# A minibinder against a cupin domain protein

The starting design is a 63-residue minibinder that lays a four-stranded sheet against helices and loops of its target, a cupin type-2 domain-containing protein from Cytophagales. None of these binders has been made or tested, so all structures and binding effects are predictions.

Target: MHTNNTLPRRFYNPVQKDYVTFLETSGESGGKRTHGLLEVAPGGQVNPHYHNTFSETFIVRSGTLRLQLGHSKLVLRAGEKAIVPTNTRHAWSNISKETLVCDVILEPGNRGFEKALQAGYGLATDGLMRPNGMPKSIWHLALLVELSETKIAGGISLMNGLFGLMAKIARKLGKHKDLEKYYQLY

Starting design: SETVEKYVEMDGDVATITQITTTTDDDGNETKTIIVIVSLPDGDWKMKIYHIDSDGNVEVIEI

Predicted complex (target, then binder):
Amino acid sequence: MHTNNTLPRRFYNPVQKDYVTFLETSGESGGKRTHGLLEVAPGGQVNPHYHNTFSETFIVRSGTLRLQLGHSKLVLRAGEKAIVPTNTRHAWSNISKETLVCDVILEPGNRGFEKALQAGYGLATDGLMRPNGMPKSIWHLALLVELSETKIAGGISLMNGLFGLMAKIARKLGKHKDLEKYYQLY
Amino acid sequence: SETVEKYVEMDGDVATITQITTTTDDDGNETKTIIVIVSLPDGDWKMKIYHIDSDGNVEVIEI
């Protein structure tokens, strides 16, 4: 594992109310995995989504993770884990009064996802996220969704058919350059 | 059967992005789902989804 104390590895998202720490990046693992540690305050959550190119393993170190996994609702406590296969709708939340600490491991690793987290957390910190977890800029939304290889689930999943086109337009408009300052962990 | 049409209109810094999905069942009944996204100059955006059933009834969802 490569560790460089001069590079930021821990990022805060005030909208999701969590920290992510990159313990091992895709580059450091030779593409085999991306390993993050989440520290989620009470009420922290993400919107329903799925990925078609990697799986996600959640391993709870402390606290309680509520995980929607397909049609199942799981509650995981310390020492418990769940694997989210590719193309499987999921969302997570901390509905307890205690901090949730859990590992999230992507297999295979995904550099685009690592960049998208840094940019998404950066936008949130800069006040450029809506309270519902979507960027204020539709162009930034499309770019992050494409970069992270994410599909939106739920009531707005119809937008998935437009993100490719919107990301192309966003790049033509130079909106991808707005995100470059956030890619600090390389 | 299903057809999908996509349109982008630019007027200065305002973009209007439209997707029209038309679904026709085996009996020839048509439904339409229309997504309209308006991207504003200040970086904000609005979206409406129009669902039109085979009888012409319209449901609108705003986000």

The binder's first three strands cover a mostly hydrophobic target surface that includes I138, W139, L158, L162, M166 and I169. Strand 4 runs from target R130 and P135 to I156 and M159. Positions up to 63 here are the binder's, and higher ones are the target's. Each mutant is made from the best design so far and compared with it.

## Strand 4 and the neighbouring strands

Mutant 1. What does W45L do? On strand 4, W45 lies against target R130, M134, S137, I138 and L141 and hydrogen-bonds to the P135 backbone.

Prediction: The mutant is far inferior by the score and has no reliable bound position. Leucine probably fills too little of this site, and its side chain cannot hydrogen-bond.

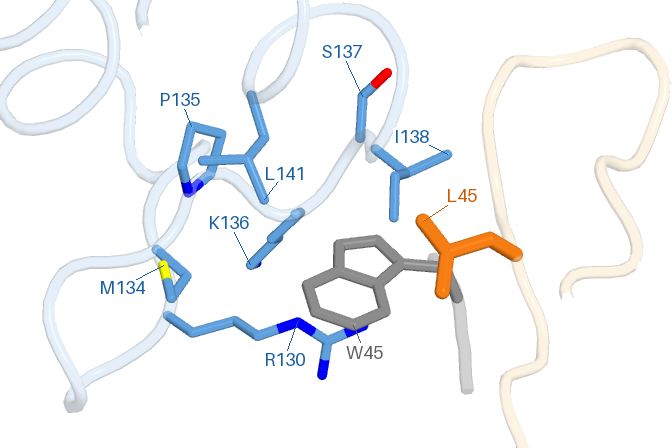
W45L beside target R130, P135, I138 and L141, with the old side chain gray, the new one orange and target residues blue. Only one of the repeated predictions is pictured each time, with dashes for its possible hydrogen bonds; a bond that most other predictions lack is treated as absent in the text.

Mutant 2. How does M10F fare on strand 1, where methionine makes no lasting target contact?

Prediction: It is superior by the score and is kept. F10 only grazes target I169, while Q19 gains a hydrogen bond to the L158 backbone and I35 reaches M159. The benefit may come from a better-seated sheet.

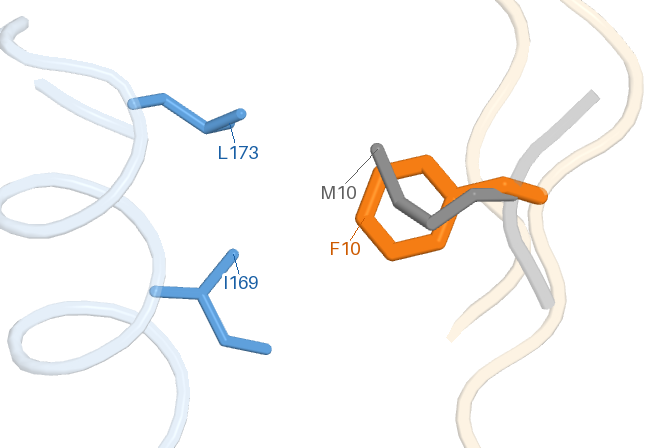
M10F near target I169 and L173.

Mutant 3. What follows from W45Y? Besides its earlier contacts, W45 now hydrogen-bonds to the target K136 backbone and, through its own backbone, to R130.

Prediction: The score ranks tyrosine as inferior. It keeps the bonds to R130 and P135 but loses the K136 bond and the L141 contact, suggesting that the smaller ring falls short.

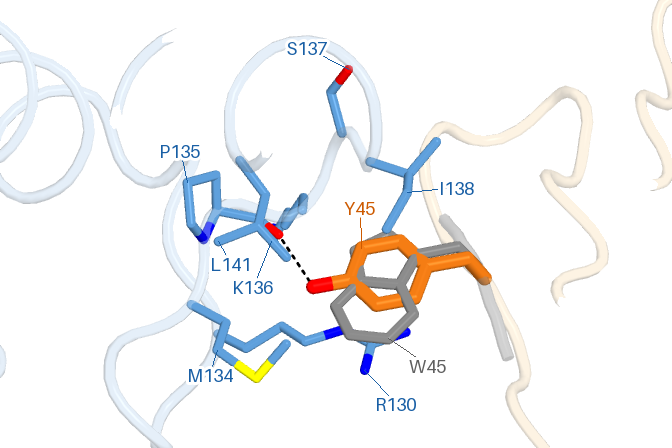
W45Y among target R130, P135, K136 and L141.

Mutant 4. What about Q19M/W45V? Q19, on strand 2, bonds to the target L158 backbone and touches L162, while W45 occupies its site by I138 and L141.

Prediction: Far inferior by the score, this pair yields no dependable complex. Given mutant 1, losing tryptophan could be enough, but the mutations are not tested separately.

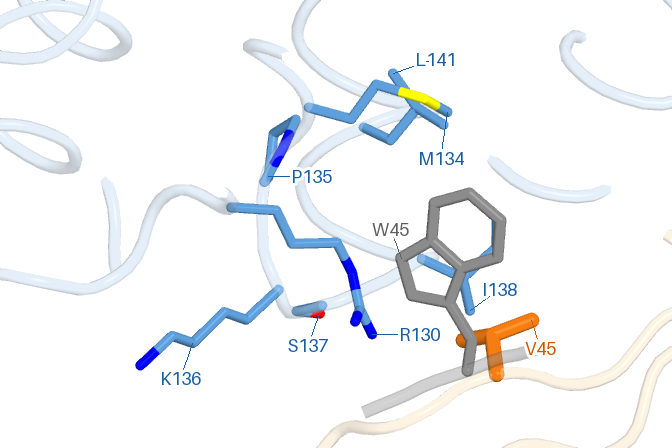
W45V with target R130, M134, I138 and L141.

Mutant 5. How does F10M/I37V compare? F10 brushes target I169, and I37 on strand 3 rests on I138 and M166.

Prediction: The result is inferior by the score. M10 has no stable contact, and the shorter V37 retains I138 but misses M166. Undoing mutant 2 probably contributes, leaving valine's share uncertain.

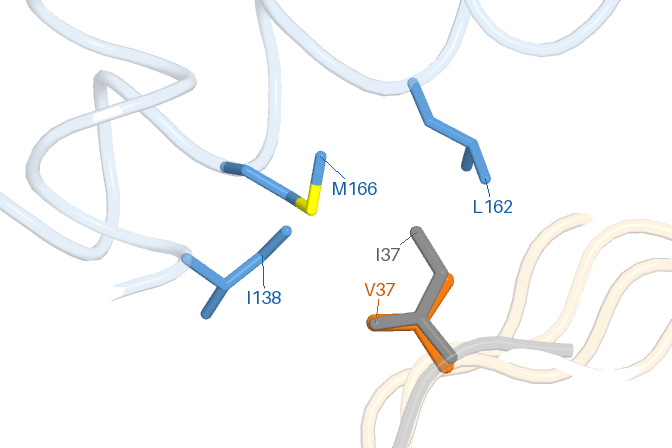
I37V facing target I138, L162 and M166.

## The loop at 43 and the adjoining sheet

Mutant 6. What happens with G43W? This loop glycine makes a backbone-to-backbone hydrogen bond with target S137.

Prediction: G43W proves superior by the score and joins M10F. The backbone bond goes, but the new ring lies against target L128, K136, S137 and H140. It likely helps by covering surface that glycine cannot reach.

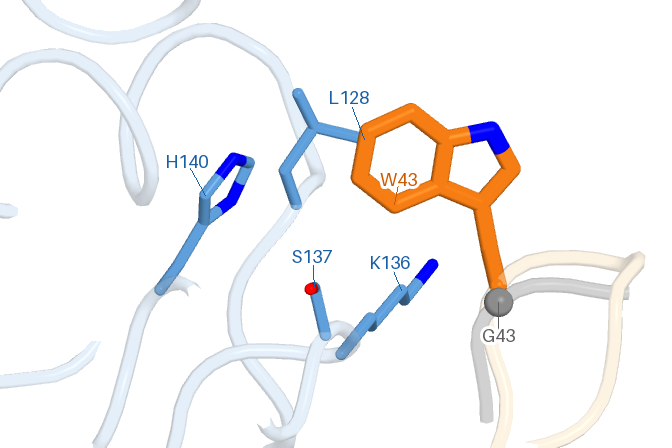
G43W beside target L128, K136, S137 and H140.

Mutant 7. What is the effect of W45F, at the side chain that reaches target L141 and bonds to the P135 backbone?

Prediction: By the score, phenylalanine is inferior. It still touches R130, M134 and I138, but loses both L141 and the P135 bond. An aromatic ring alone apparently cannot replace tryptophan's size and donor NH.

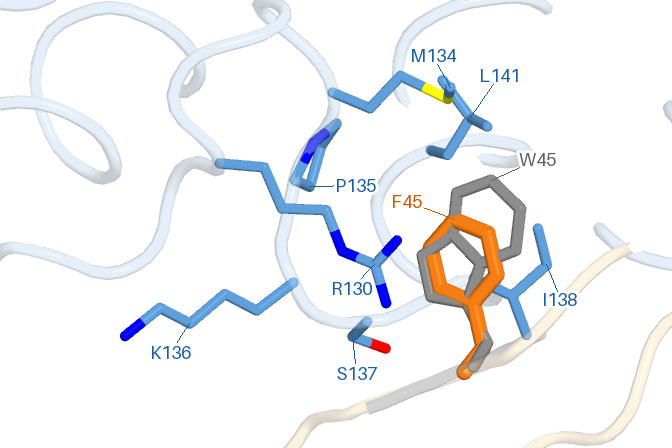
W45F among target R130, M134, P135 and L141.

Mutant 8. What comes of I35L/I63V? I35 on strand 3 touches target L158, and the terminal I63 touches I156.

Prediction: The pair is superior by the score, and both mutations carry forward. L35 spans L158, M159 and L162, while V63 keeps I156. Leucine branches farther from the backbone and may fit this helix better, though this mutant cannot divide the credit.

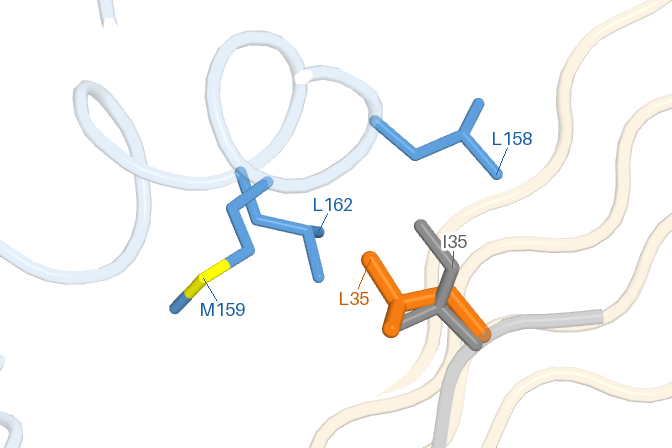
I35L facing target L158, M159 and L162.

Mutant 9. In this background, what does W43G do to the loop that covers target L128, K136, S137 and H140?

Prediction: The reversal is inferior by the score. Glycine only skims K136. Nearby, S39 loses its contact with W139 and D44 its backbone bond to K136, so W43 may also steady its neighbours.

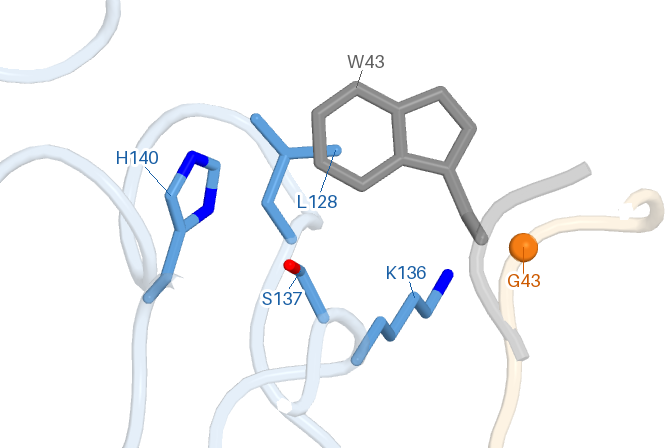
W43G with target L128, K136, S137 and H140.

## The sheet against the target helices

Mutant 10. How does Q19Y/I49E fare? Q19 bonds to the target L158 backbone and touches G161 and L162, while I49 on strand 4 leans on L158.

Prediction: The score puts it down as far inferior. Y19 keeps the packing without the bond, and E49 makes only glancing contact with G155 and L158. A charge beside hydrophobic L158 may be costly, but the bulky tyrosine could also be responsible.

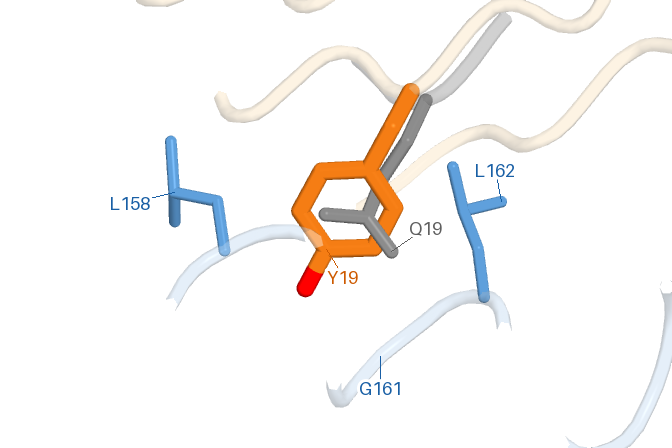
Q19Y near target L158, G161 and L162.

Mutant 11. What about A15R/M47L? A15 on strand 2 sits against target W139, and M47 on strand 4 meets I156 and M159.

Prediction: This mutant is far inferior by the score, with no trustworthy placement on the target. Long, charged arginine may crowd W139, or leucine may fit less well than flexible methionine.

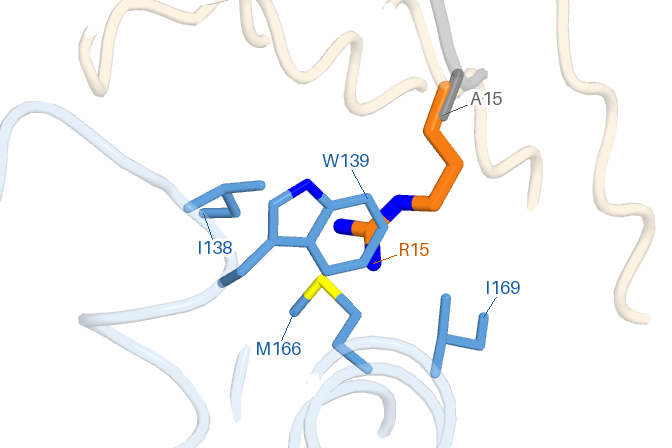
A15R laid onto the earlier design's pose, with target I138, W139, M166 and I169.

Mutant 12. What does W45Y do now that W45 touches target M159 as well as R130, M134, S137, I138 and L141?

Prediction: Tyrosine is again inferior by the score. It bonds to P135 but misses M134, L141 and M159. Supplying that hydrogen bond seems insufficient without the larger ring.

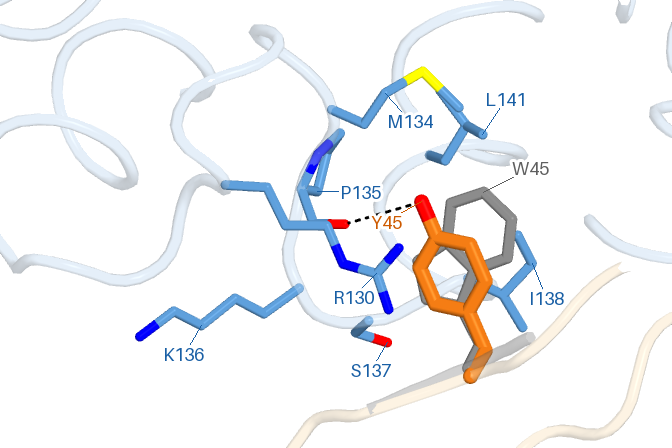
W45Y among target R130, M134, P135 and L141.

Mutant 13. What follows from L35Q, where leucine meets target L158, M159 and L162?

Prediction: Glutamine comes out far inferior by the score. It touches the same residues, although S39 loses W139. The likely cost is burying a polar amide, which gives up water's hydrogen bonds for hydrophobic neighbours.

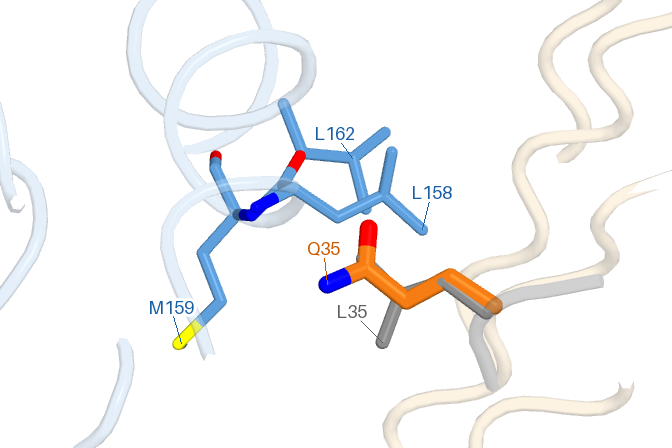
L35Q facing target L158, M159 and L162.

## Polar contacts and nearby packing

Mutant 14. How does D44G compare? On strand 4, D44 forms a salt bridge with target R130 and a backbone-to-backbone bond with K136.

Prediction: It is inferior by the score. G44 loses both interactions and merely brushes K136, while S39 loses W139 and W43 loses L128. Removing the charge and loosening the backbone may both matter.

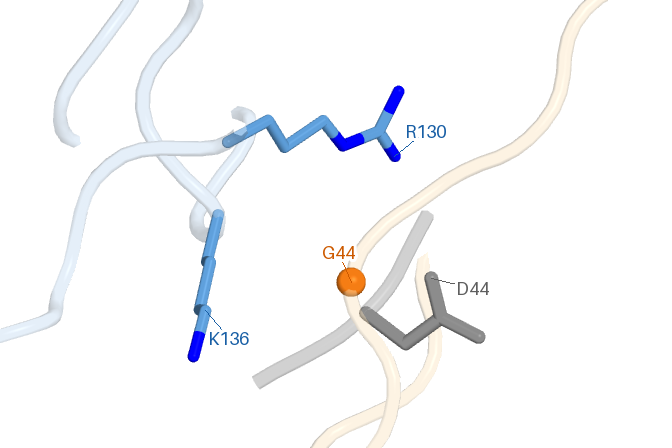
D44G beside target R130 and K136.

Mutant 15. What happens with S39M? This strand 3 serine touches target W139 and hydrogen-bonds to it.

Prediction: The score marks the mutant as far inferior, and no convincing complex emerges. Methionine lacks the hydroxyl and is probably too long for the space.

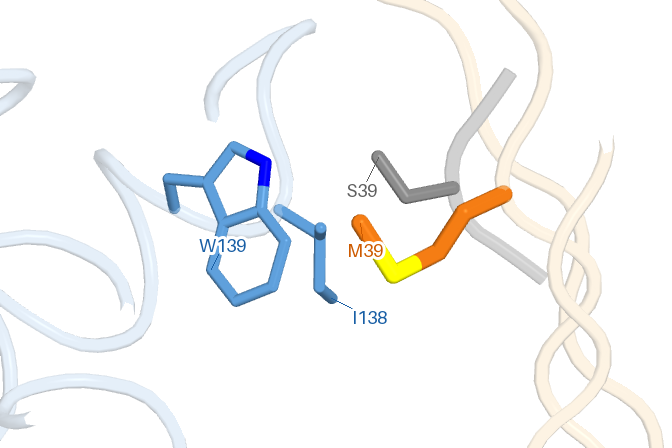
S39M near target I138 and W139.

Mutant 16. What is the effect of L35I/W43G? L35 spans target L158, M159 and L162, and W43 covers L128, K136, S137 and H140.

Prediction: Together they are far inferior by the score. I35 retains only L158, and G43 regains its backbone bond with S137. Because W43G alone costs less in mutant 9, leucine at 35 appears to make its own contribution.

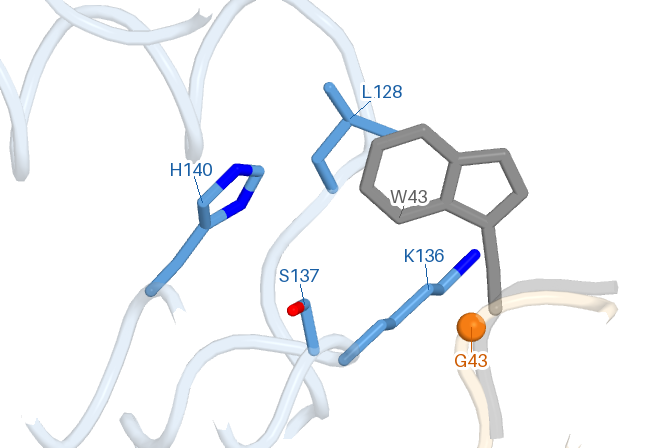
W43G with target L128, K136, S137 and H140.

Mutant 17. What does Q19L do, where glutamine bonds to the target L158 backbone and touches G161 and L162?

Prediction: The two designs are about level by the score, so Q19 stays. L19 keeps only L162, while K6 gains L165. The hydrogen bond seems dispensable, perhaps offset by hydrophobic packing.

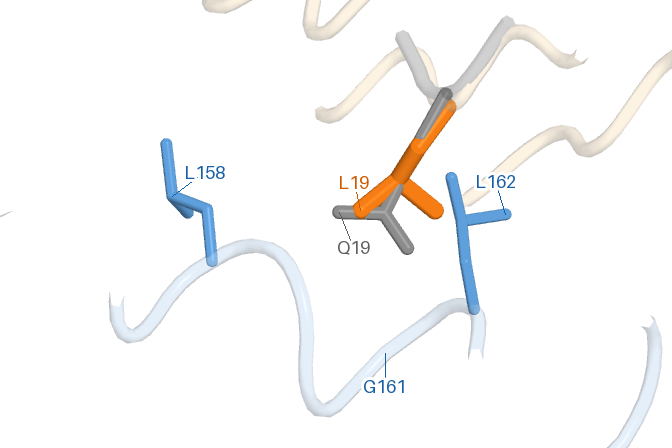
Q19L near target L158, G161 and L162.

## The whole interface

The best design overall is mutant 8, carrying M10F/I35L/G43W/I63V. It is far superior to the start by the score, and its interface is predicted with confidence.

Final design: SETVEKYVEFDGDVATITQITTTTDDDGNETKTILVIVSLPDWDWKMKIYHIDSDGNVEVIEV

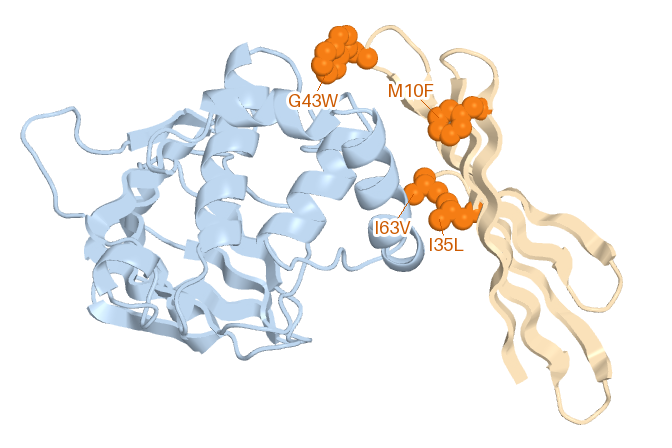
The final complex, with the target pale blue, the binder pale orange and side chains that differ from the start as orange spheres.

The predictions favor tryptophan at binder position 45, reaching target L141 and bonding to the P135 backbone, and another at 43, covering L128 and H140. Between them they favor aspartate at 44 to pair with R130. Position 39 is best left as a small serine against W139.

Across the sheet, they favor hydrophobic side chains that fit the target helices, especially leucine at 35 against L158, M159 and L162. Phenylalanine is preferred to methionine at 10, and position 19 accepts glutamine or leucine. A15, I37, M47, I49 and V63 also line the interface, but change only in pairs, so their individual needs are less certain.

The predictions argue against smaller residues at 45, glycine at 43 or 44, a polar amide at 35 and a long side chain at 39. More tentatively, they discourage charges at 15 and 49, next to target W139 and L158.